Researcher: The surface in question is a mostly helical patch of a bacterial DUF4911 domain-containing protein, covered by an antibody Fv.
The target: MLIAVITNRWRRSVIQCRTVSRYVRLDRKDISYVRYVFEGYDGVANVTTVDGLRAVVKVTAVPDFVDVVDGIIEALSREIRCELLS
The starting antibody: VH: QVQLQQSGAELVKPGASVKLSCKASGYTITKYHTNWVRQRPEQGLEWIGWILPAFDKTQYNEKFKGKATLTTDTSSSTAYMQLSRLTSEDSAVYFCARTRPPPALEYWGQGTLVTVSA VL: DIVMTQSPATLSVTPGDRVSLSCRASQSVSKLLHWYQQKSHESPRLLIKYASTLESGIPSRFSGSGSGSDFTLSINSVEPEDVGVYYCQNSLDLPFTFGAGTKLELK
What does that surface offer?

Modeller: One stretch presents target Tyr33 and Tyr36, with Tyr41 in a nearby loop. Another, from Asp67 to Glu79, mixes acidic and nonpolar residues with Arg78. Numbering is sequential along each chain, not by an antibody scheme. All structures and binding changes here are computed, not measured.

Researcher: Taking the starting antibody as the template, how do heavy-chain Ala54→Ser and Pro101→His change binding?

Modeller: They boost predicted binding and form the new template. Pro101 lies against target Tyr36 and Val37. Histidine gives up Tyr36 but adds a hydrogen bond to target Glu79, which proline cannot donate, while heavy-chain His33 picks up Tyr36. Position 54 makes no lasting contact, though its share is unknown.

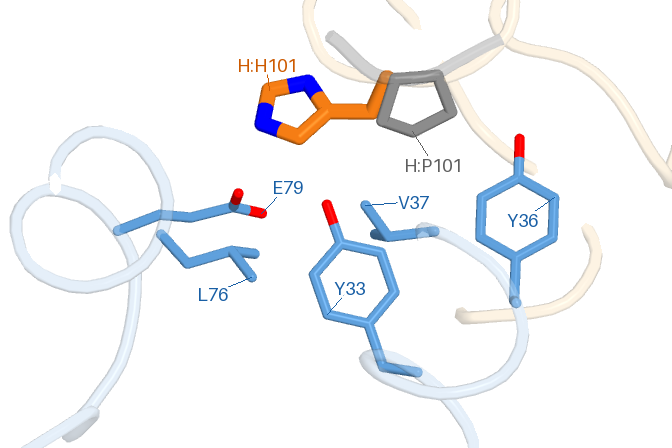
Heavy-chain Pro101→His near target Tyr36, Val37 and Glu79, with the old side chain gray, the new one orange and the target blue. The close-ups each come from a single predicted structure, whose polar contacts are dashed; only those that persist from model to model count as bonds in the text.

Researcher: Would heavy-chain His33→Tyr and light-chain Ser30→Arg compromise the hold on the target?

Modeller: Unlikely; the predicted hold tightens, and both join the template. Tyrosine still rests against target Tyr36, with the hydrogen bond moving from Tyr36 to target Tyr33. Where serine only grazes the other helix, arginine lies along target Asp70 and Gly71 and forms a salt bridge with Glu74, plausibly suiting that acidic stretch.

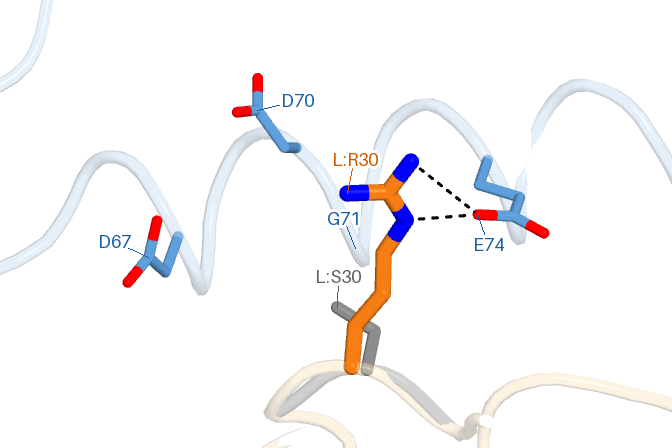
Light-chain Ser30→Arg beside target Asp70, Gly71 and Glu74.

Researcher: Are heavy-chain Tyr33→Ile and light-chain Asp93→Leu likely to make the antibody stickier?

Modeller: No, predicted binding is about unchanged, so the template stays. Isoleucine loses the hydrogen bond to target Tyr33, and leucine touches target Arg78 without aspartate's salt bridge. Heavy-chain His101 gains hydrogen bonds to target Tyr41 and Glu79, perhaps compensating.

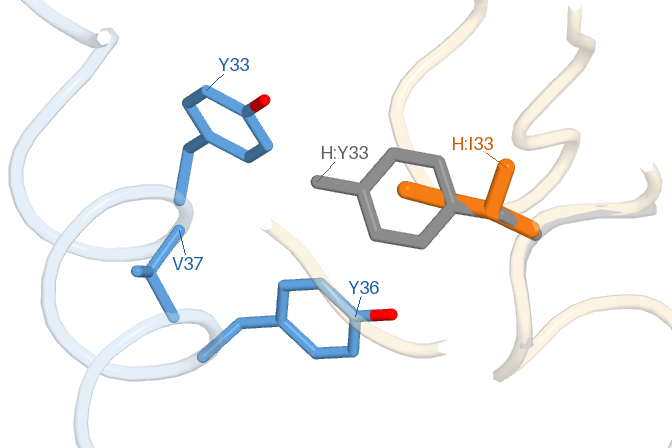
Heavy-chain Tyr33→Ile beside target Tyr33 and Tyr36.

Researcher: Should I prioritize heavy-chain Thr99→Asn and Pro102→Tyr with light-chain Glu55→Gln?

Modeller: Yes; predicted binding rises, and the template takes all three. Pro102 only brushes target Tyr41. Tyrosine makes a backbone hydrogen bond there, reaches target Ala75 and Leu76, and hydrogen-bonds to Glu79. Heavy-chain Lys57 switches its salt bridge from target Glu79 to Asp30. The ring's reach is a plausible explanation, but this step does not separate it from the other replacements, which lack steady contacts.

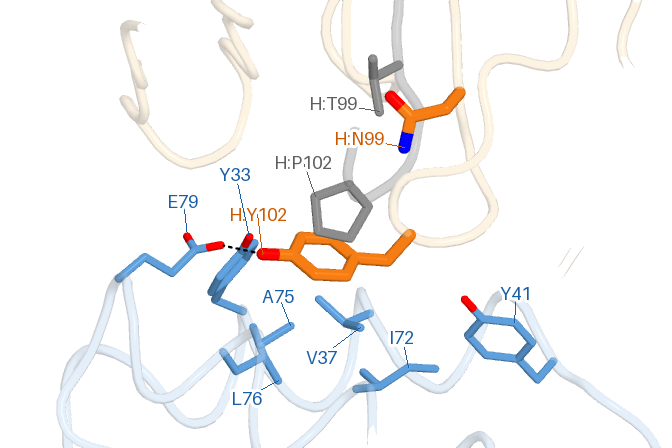
Heavy-chain Pro102→Tyr and Thr99→Asn, with target Tyr41, Ala75, Leu76 and Glu79.

Researcher: How would you characterise the impact of heavy-chain Tyr33→Asp and Phe55→Tyr with light-chain Tyr50→Phe on the bound state?

Modeller: It is predicted to be greatly destabilised, and the template stands. No reliable structure emerges, so the new contacts are unknown. In the template, heavy-chain Tyr33 and Phe55 cover target Tyr33 and Tyr36, and light-chain Tyr50 hydrogen-bonds to target Tyr41. Putting a charge among those rings or removing that hydroxyl could be costly.

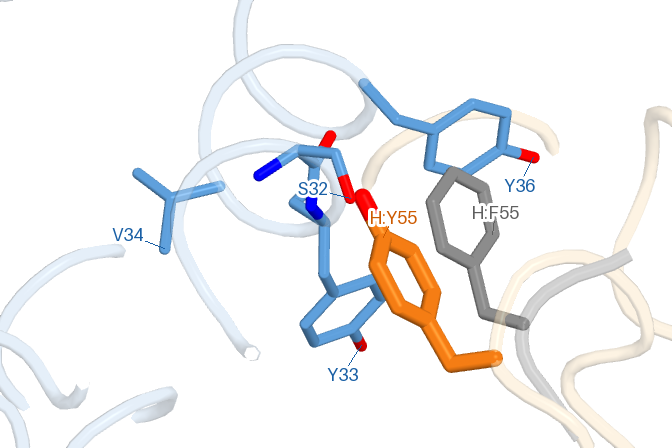
Heavy-chain Phe55→Tyr, laid onto the template's pose, near target Ser32, Tyr33 and Tyr36.

Researcher: Briefly, what do heavy-chain Arg100→Lys and light-chain Arg30→Ile and Asp93→Thr do to binding?

Modeller: They sharply erode predicted binding and are dropped. Arg100 lies against target Tyr36 and hydrogen-bonds to its backbone, whereas lysine, despite the same charge, just skims Gly40. Isoleucine forfeits the salt bridge to target Glu74, and threonine swaps the one to Arg78 for a hydrogen bond.

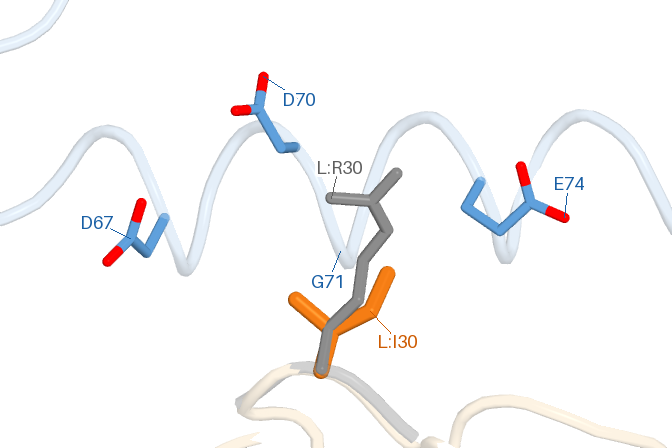
Light-chain Arg30→Ile beside target Asp70, Gly71 and Glu74.

Researcher: Would heavy-chain Arg100→Asn and light-chain Leu32→Phe compromise the hold?

Modeller: Yes, the predicted hold weakens, so neither is kept. The shorter asparagine loses arginine's grip on target Tyr36. Phenylalanine meets target Gly71 and Ile72 as leucine does, but neighbouring light-chain Lys31 loses target Asp67 and Val68, possibly because of the added bulk.

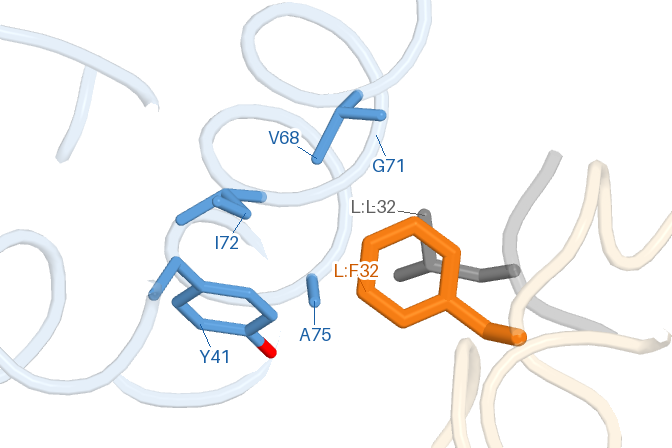
Light-chain Leu32→Phe near target Val68, Gly71 and Ile72.

Researcher: Are heavy-chain Lys57→Pro and light-chain Leu94→Phe likely to make it stickier?

Modeller: No, it is predicted to be far less sticky, and the template remains. The complex cannot be modelled with confidence. Lys57 touches target Tyr33 and pairs with Asp30; proline cannot form that salt bridge and may distort the loop. Leu94 only grazes target Arg78, and the effect of a ring there is unclear.

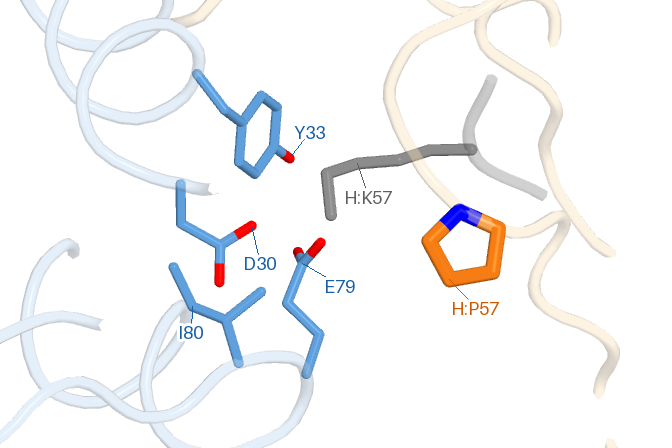
Heavy-chain Lys57→Pro, laid onto the template's pose, near target Asp30 and Tyr33.

Researcher: Should I prioritize heavy-chain Tyr33→His with light-chain Arg30→Ser?

Modeller: No, leave these reversions aside; predicted binding falls steeply. Histidine hydrogen-bonds to target Tyr33 and Tyr36, but heavy-chain Lys31 and Arg100 lose their bonds to Tyr36, and serine gives up the salt bridge to target Glu74. Local gains can evidently come with losses next door.

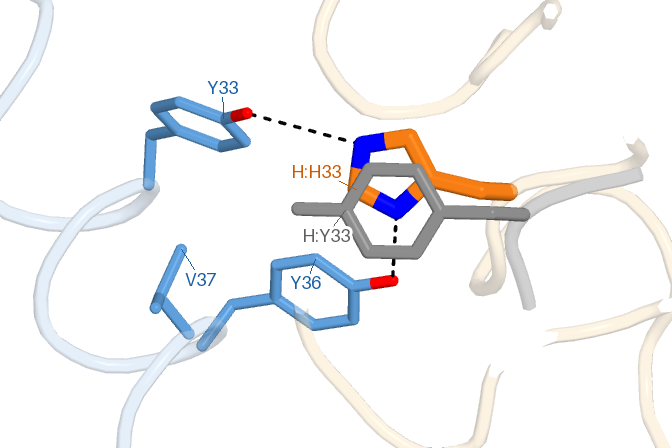
Heavy-chain Tyr33→His beside target Tyr33 and Tyr36.

Researcher: How do heavy-chain Tyr32→Asn and Arg100→Asn affect the bound state?

Modeller: It is destabilised in the prediction, so the template is retained. Position 32 hardly meets target Tyr36 either way. Asn100 makes a backbone hydrogen bond to Tyr36 but lacks arginine's packing against it. Heavy-chain His101 shifts from target Gly40 and Tyr41 toward Tyr36 and Glu39, apparently without making up the loss.

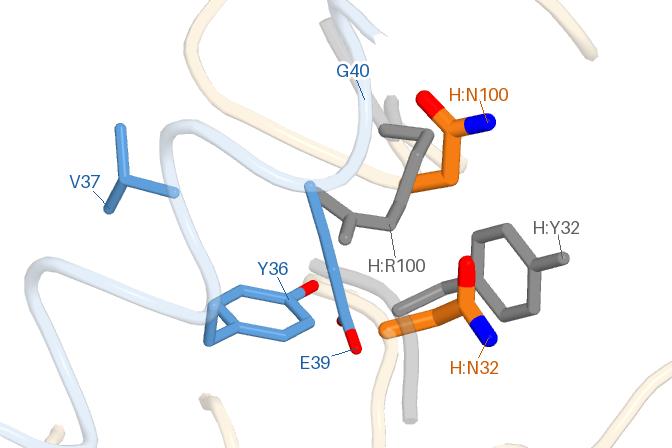
Heavy-chain Arg100→Asn and Tyr32→Asn near target Tyr36, Glu39 and Gly40.

Researcher: How do heavy-chain Lys31→Glu and Tyr33→Pro change binding?

Modeller: They erode predicted binding and are not kept. Position 31 retains its backbone hydrogen bond to target Tyr36. Proline loses target Tyr33 and scarcely reaches Tyr36. Isoleucine loses similar contacts in an earlier, neutral step, so proline's rigidity or the charge reversal may also matter.

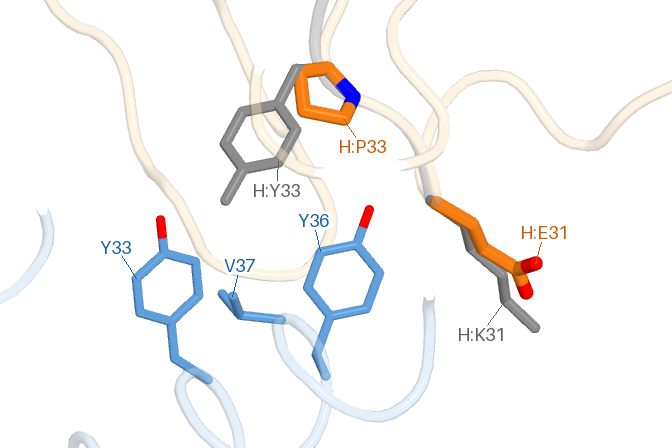
Heavy-chain Tyr33→Pro and Lys31→Glu near target Tyr33 and Tyr36.

Researcher: Would heavy-chain Pro103→Gly and light-chain Asp93→Val compromise the hold?

Modeller: Unlikely; the hold is predicted to tighten, and both enter the template. Valine rests against target Arg78 without aspartate's salt bridge, so that bridge seems dispensable. Position 103 has no steady contact before or after. Glycine might let the loop settle, but the contacts do not explain the gain.

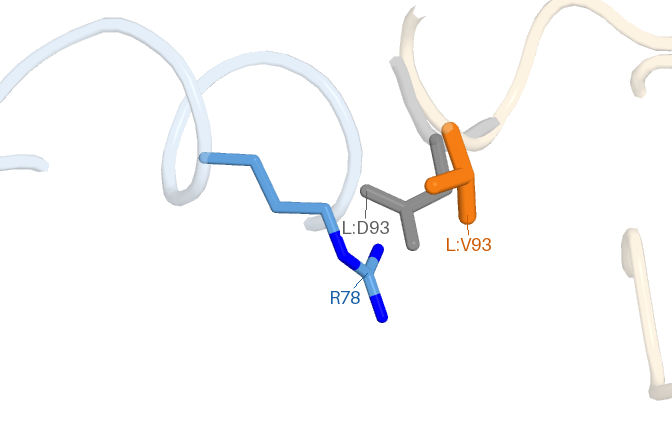
Light-chain Asp93→Val beside target Arg78.

Researcher: Are heavy-chain Leu52→Ile and light-chain Leu32→Tyr likely to make it stickier?

Modeller: No, much less sticky by prediction, so the template stays. Isoleucine keeps target Tyr36 but loses Tyr33. Tyrosine adds hydrogen bonds to the backbone of target Val68 and Ile72, yet light-chain Lys31 loses target Asp67 and Val68, and light-chain Tyr50 also loses Val68. As with phenylalanine, a ring at 32 may crowd its neighbours.

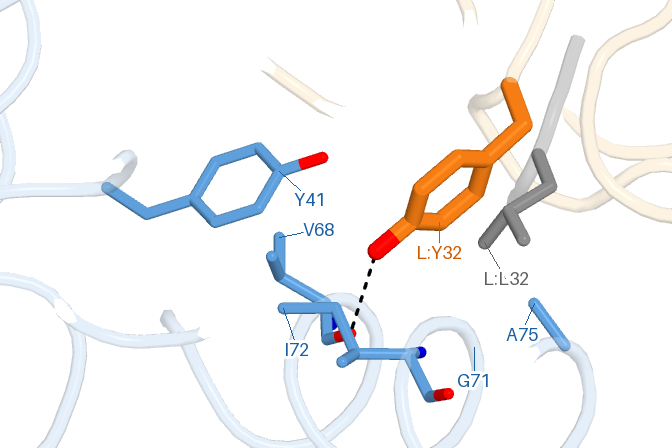
Light-chain Leu32→Tyr near target Val68, Gly71 and Ile72.

Researcher: Should I prioritize light-chain Leu32→Thr and Tyr50→Phe?

Modeller: No; predicted binding falls, and the template is unchanged. The smaller threonine keeps target Gly71 but loses Ile72. Phenylalanine picks up Ile72 and still covers target Tyr41 and Val68, but has no hydroxyl to bond with Tyr41. Either loss could be responsible.

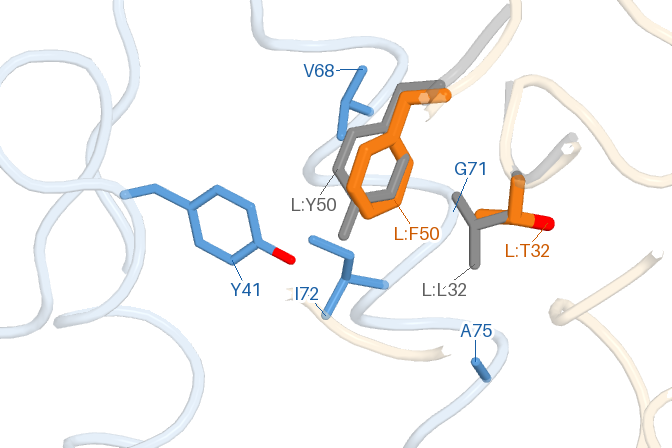
Light-chain Tyr50→Phe and Leu32→Thr near target Tyr41, Val68, Gly71 and Ile72.

Researcher: What impact do heavy-chain Leu52→Arg and Phe55→Tyr with light-chain Tyr50→His have on the bound state?

Modeller: It is predicted to be strongly destabilised, and none is adopted. Arginine loses target Tyr33, tyrosine loses target Ser32 and Tyr36, and histidine touches target Tyr41 without the hydrogen bond. More polar side chains appear to fit these aromatic surfaces less well.

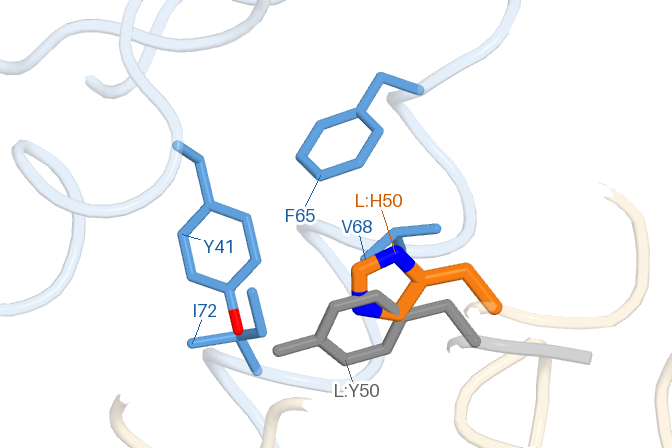
Light-chain Tyr50→His beside target Tyr41 and Val68.

Researcher: How do heavy-chain Arg100→Tyr and light-chain Ser91→Thr change binding?

Modeller: They erode predicted binding severely, leaving the template in place. Tyrosine abandons target Tyr36 for Gly40 and Tyr41, where light-chain Tyr50 loses its hydrogen bond and heavy-chain His101 its packing against Tyr41. The ring may be competing for occupied space. Threonine loses only serine's faint touch on target Ala75.

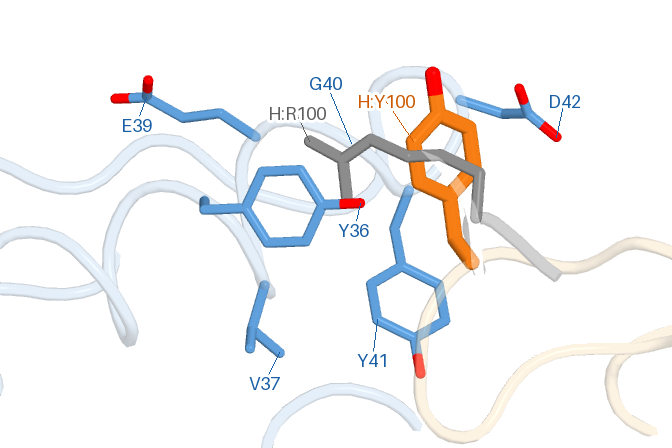
Heavy-chain Arg100→Tyr near target Tyr36, Gly40 and Tyr41.

Researcher: Would heavy-chain Leu52→Gly with light-chain Lys31→Arg and Leu32→Arg compromise the hold?

Modeller: Yes, the predicted hold is far weaker, and the template stands. There is no trustworthy structure to inspect. Glycine removes the side chain covering target Tyr33 and Tyr36. Arginine at 31 preserves the charge near target Asp67, but at 32 it puts one where leucine meets nonpolar target Gly71 and Ile72, probably a poor match.

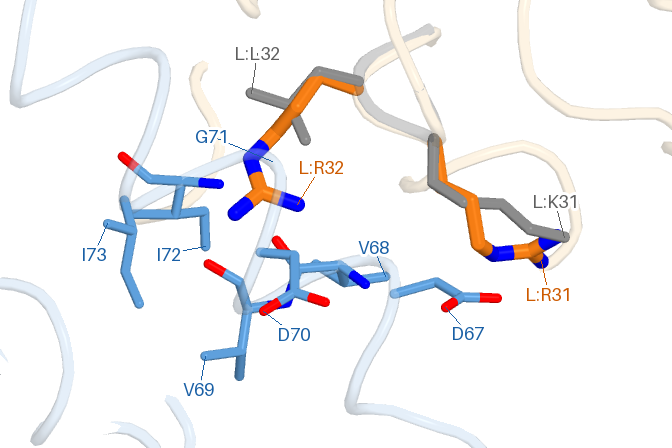
Light-chain Leu32→Arg and Lys31→Arg, laid onto the template's pose, near target Asp67, Val68, Gly71 and Ile72.

Researcher: Which design comes out best?

Modeller: The current template, with a confidently modelled interface and far better predicted binding than the start. It carries heavy-chain His33→Tyr, Ala54→Ser, Thr99→Asn, Pro101→His, Pro102→Tyr and Pro103→Gly, plus light-chain Ser30→Arg, Glu55→Gln and Asp93→Val.
Its sequence: VH: QVQLQQSGAELVKPGASVKLSCKASGYTITKYYTNWVRQRPEQGLEWIGWILPSFDKTQYNEKFKGKATLTTDTSSSTAYMQLSRLTSEDSAVYFCARNRHYGALEYWGQGTLVTVSA VL: DIVMTQSPATLSVTPGDRVSLSCRASQSVRKLLHWYQQKSHESPRLLIKYASTLQSGIPSRFSGSGSGSDFTLSINSVEPEDVGVYYCQNSLVLPFTFGAGTKLELK

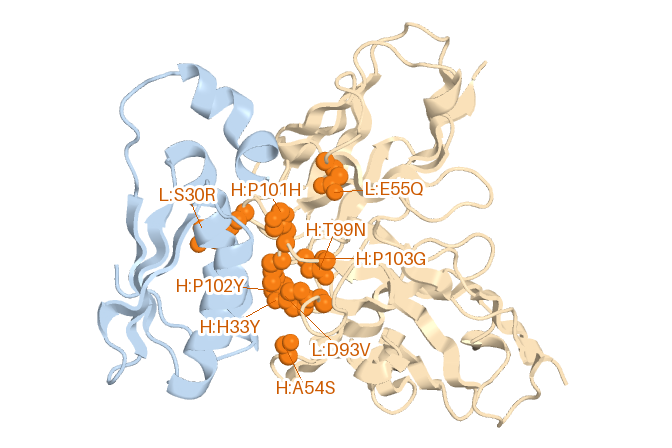
The final complex, with the target pale blue, the antibody pale orange and side chains that differ from the start as orange spheres.

Researcher: So what does this target want from a binder?

Modeller: Replacements come in groups, so individual preferences are inferences. The predictions favor covering target Tyr33 and Tyr36 with heavy-chain Tyr33, Leu52, Phe55 and Arg100. Around target Gly40 and Tyr41 they favor rings that can hydrogen-bond: light-chain Tyr50 and heavy-chain His101 and Tyr102, the last also reaching target Glu79. Target Asp30 and Glu74 suit positive partners, heavy-chain Lys57 and light-chain Arg30. Target Gly71 and Ile72 suit a medium nonpolar side chain, light-chain Leu32, while Arg78 accepts valine at light-chain 93.

The predictions argue against replacing heavy-chain Arg100, even with lysine, and against proline at heavy-chain 33 or 57. They also disfavor changing heavy-chain Leu52 or light-chain Leu32 in shape or polarity, and losing the hydrogen bond from light-chain Tyr50 to target Tyr41.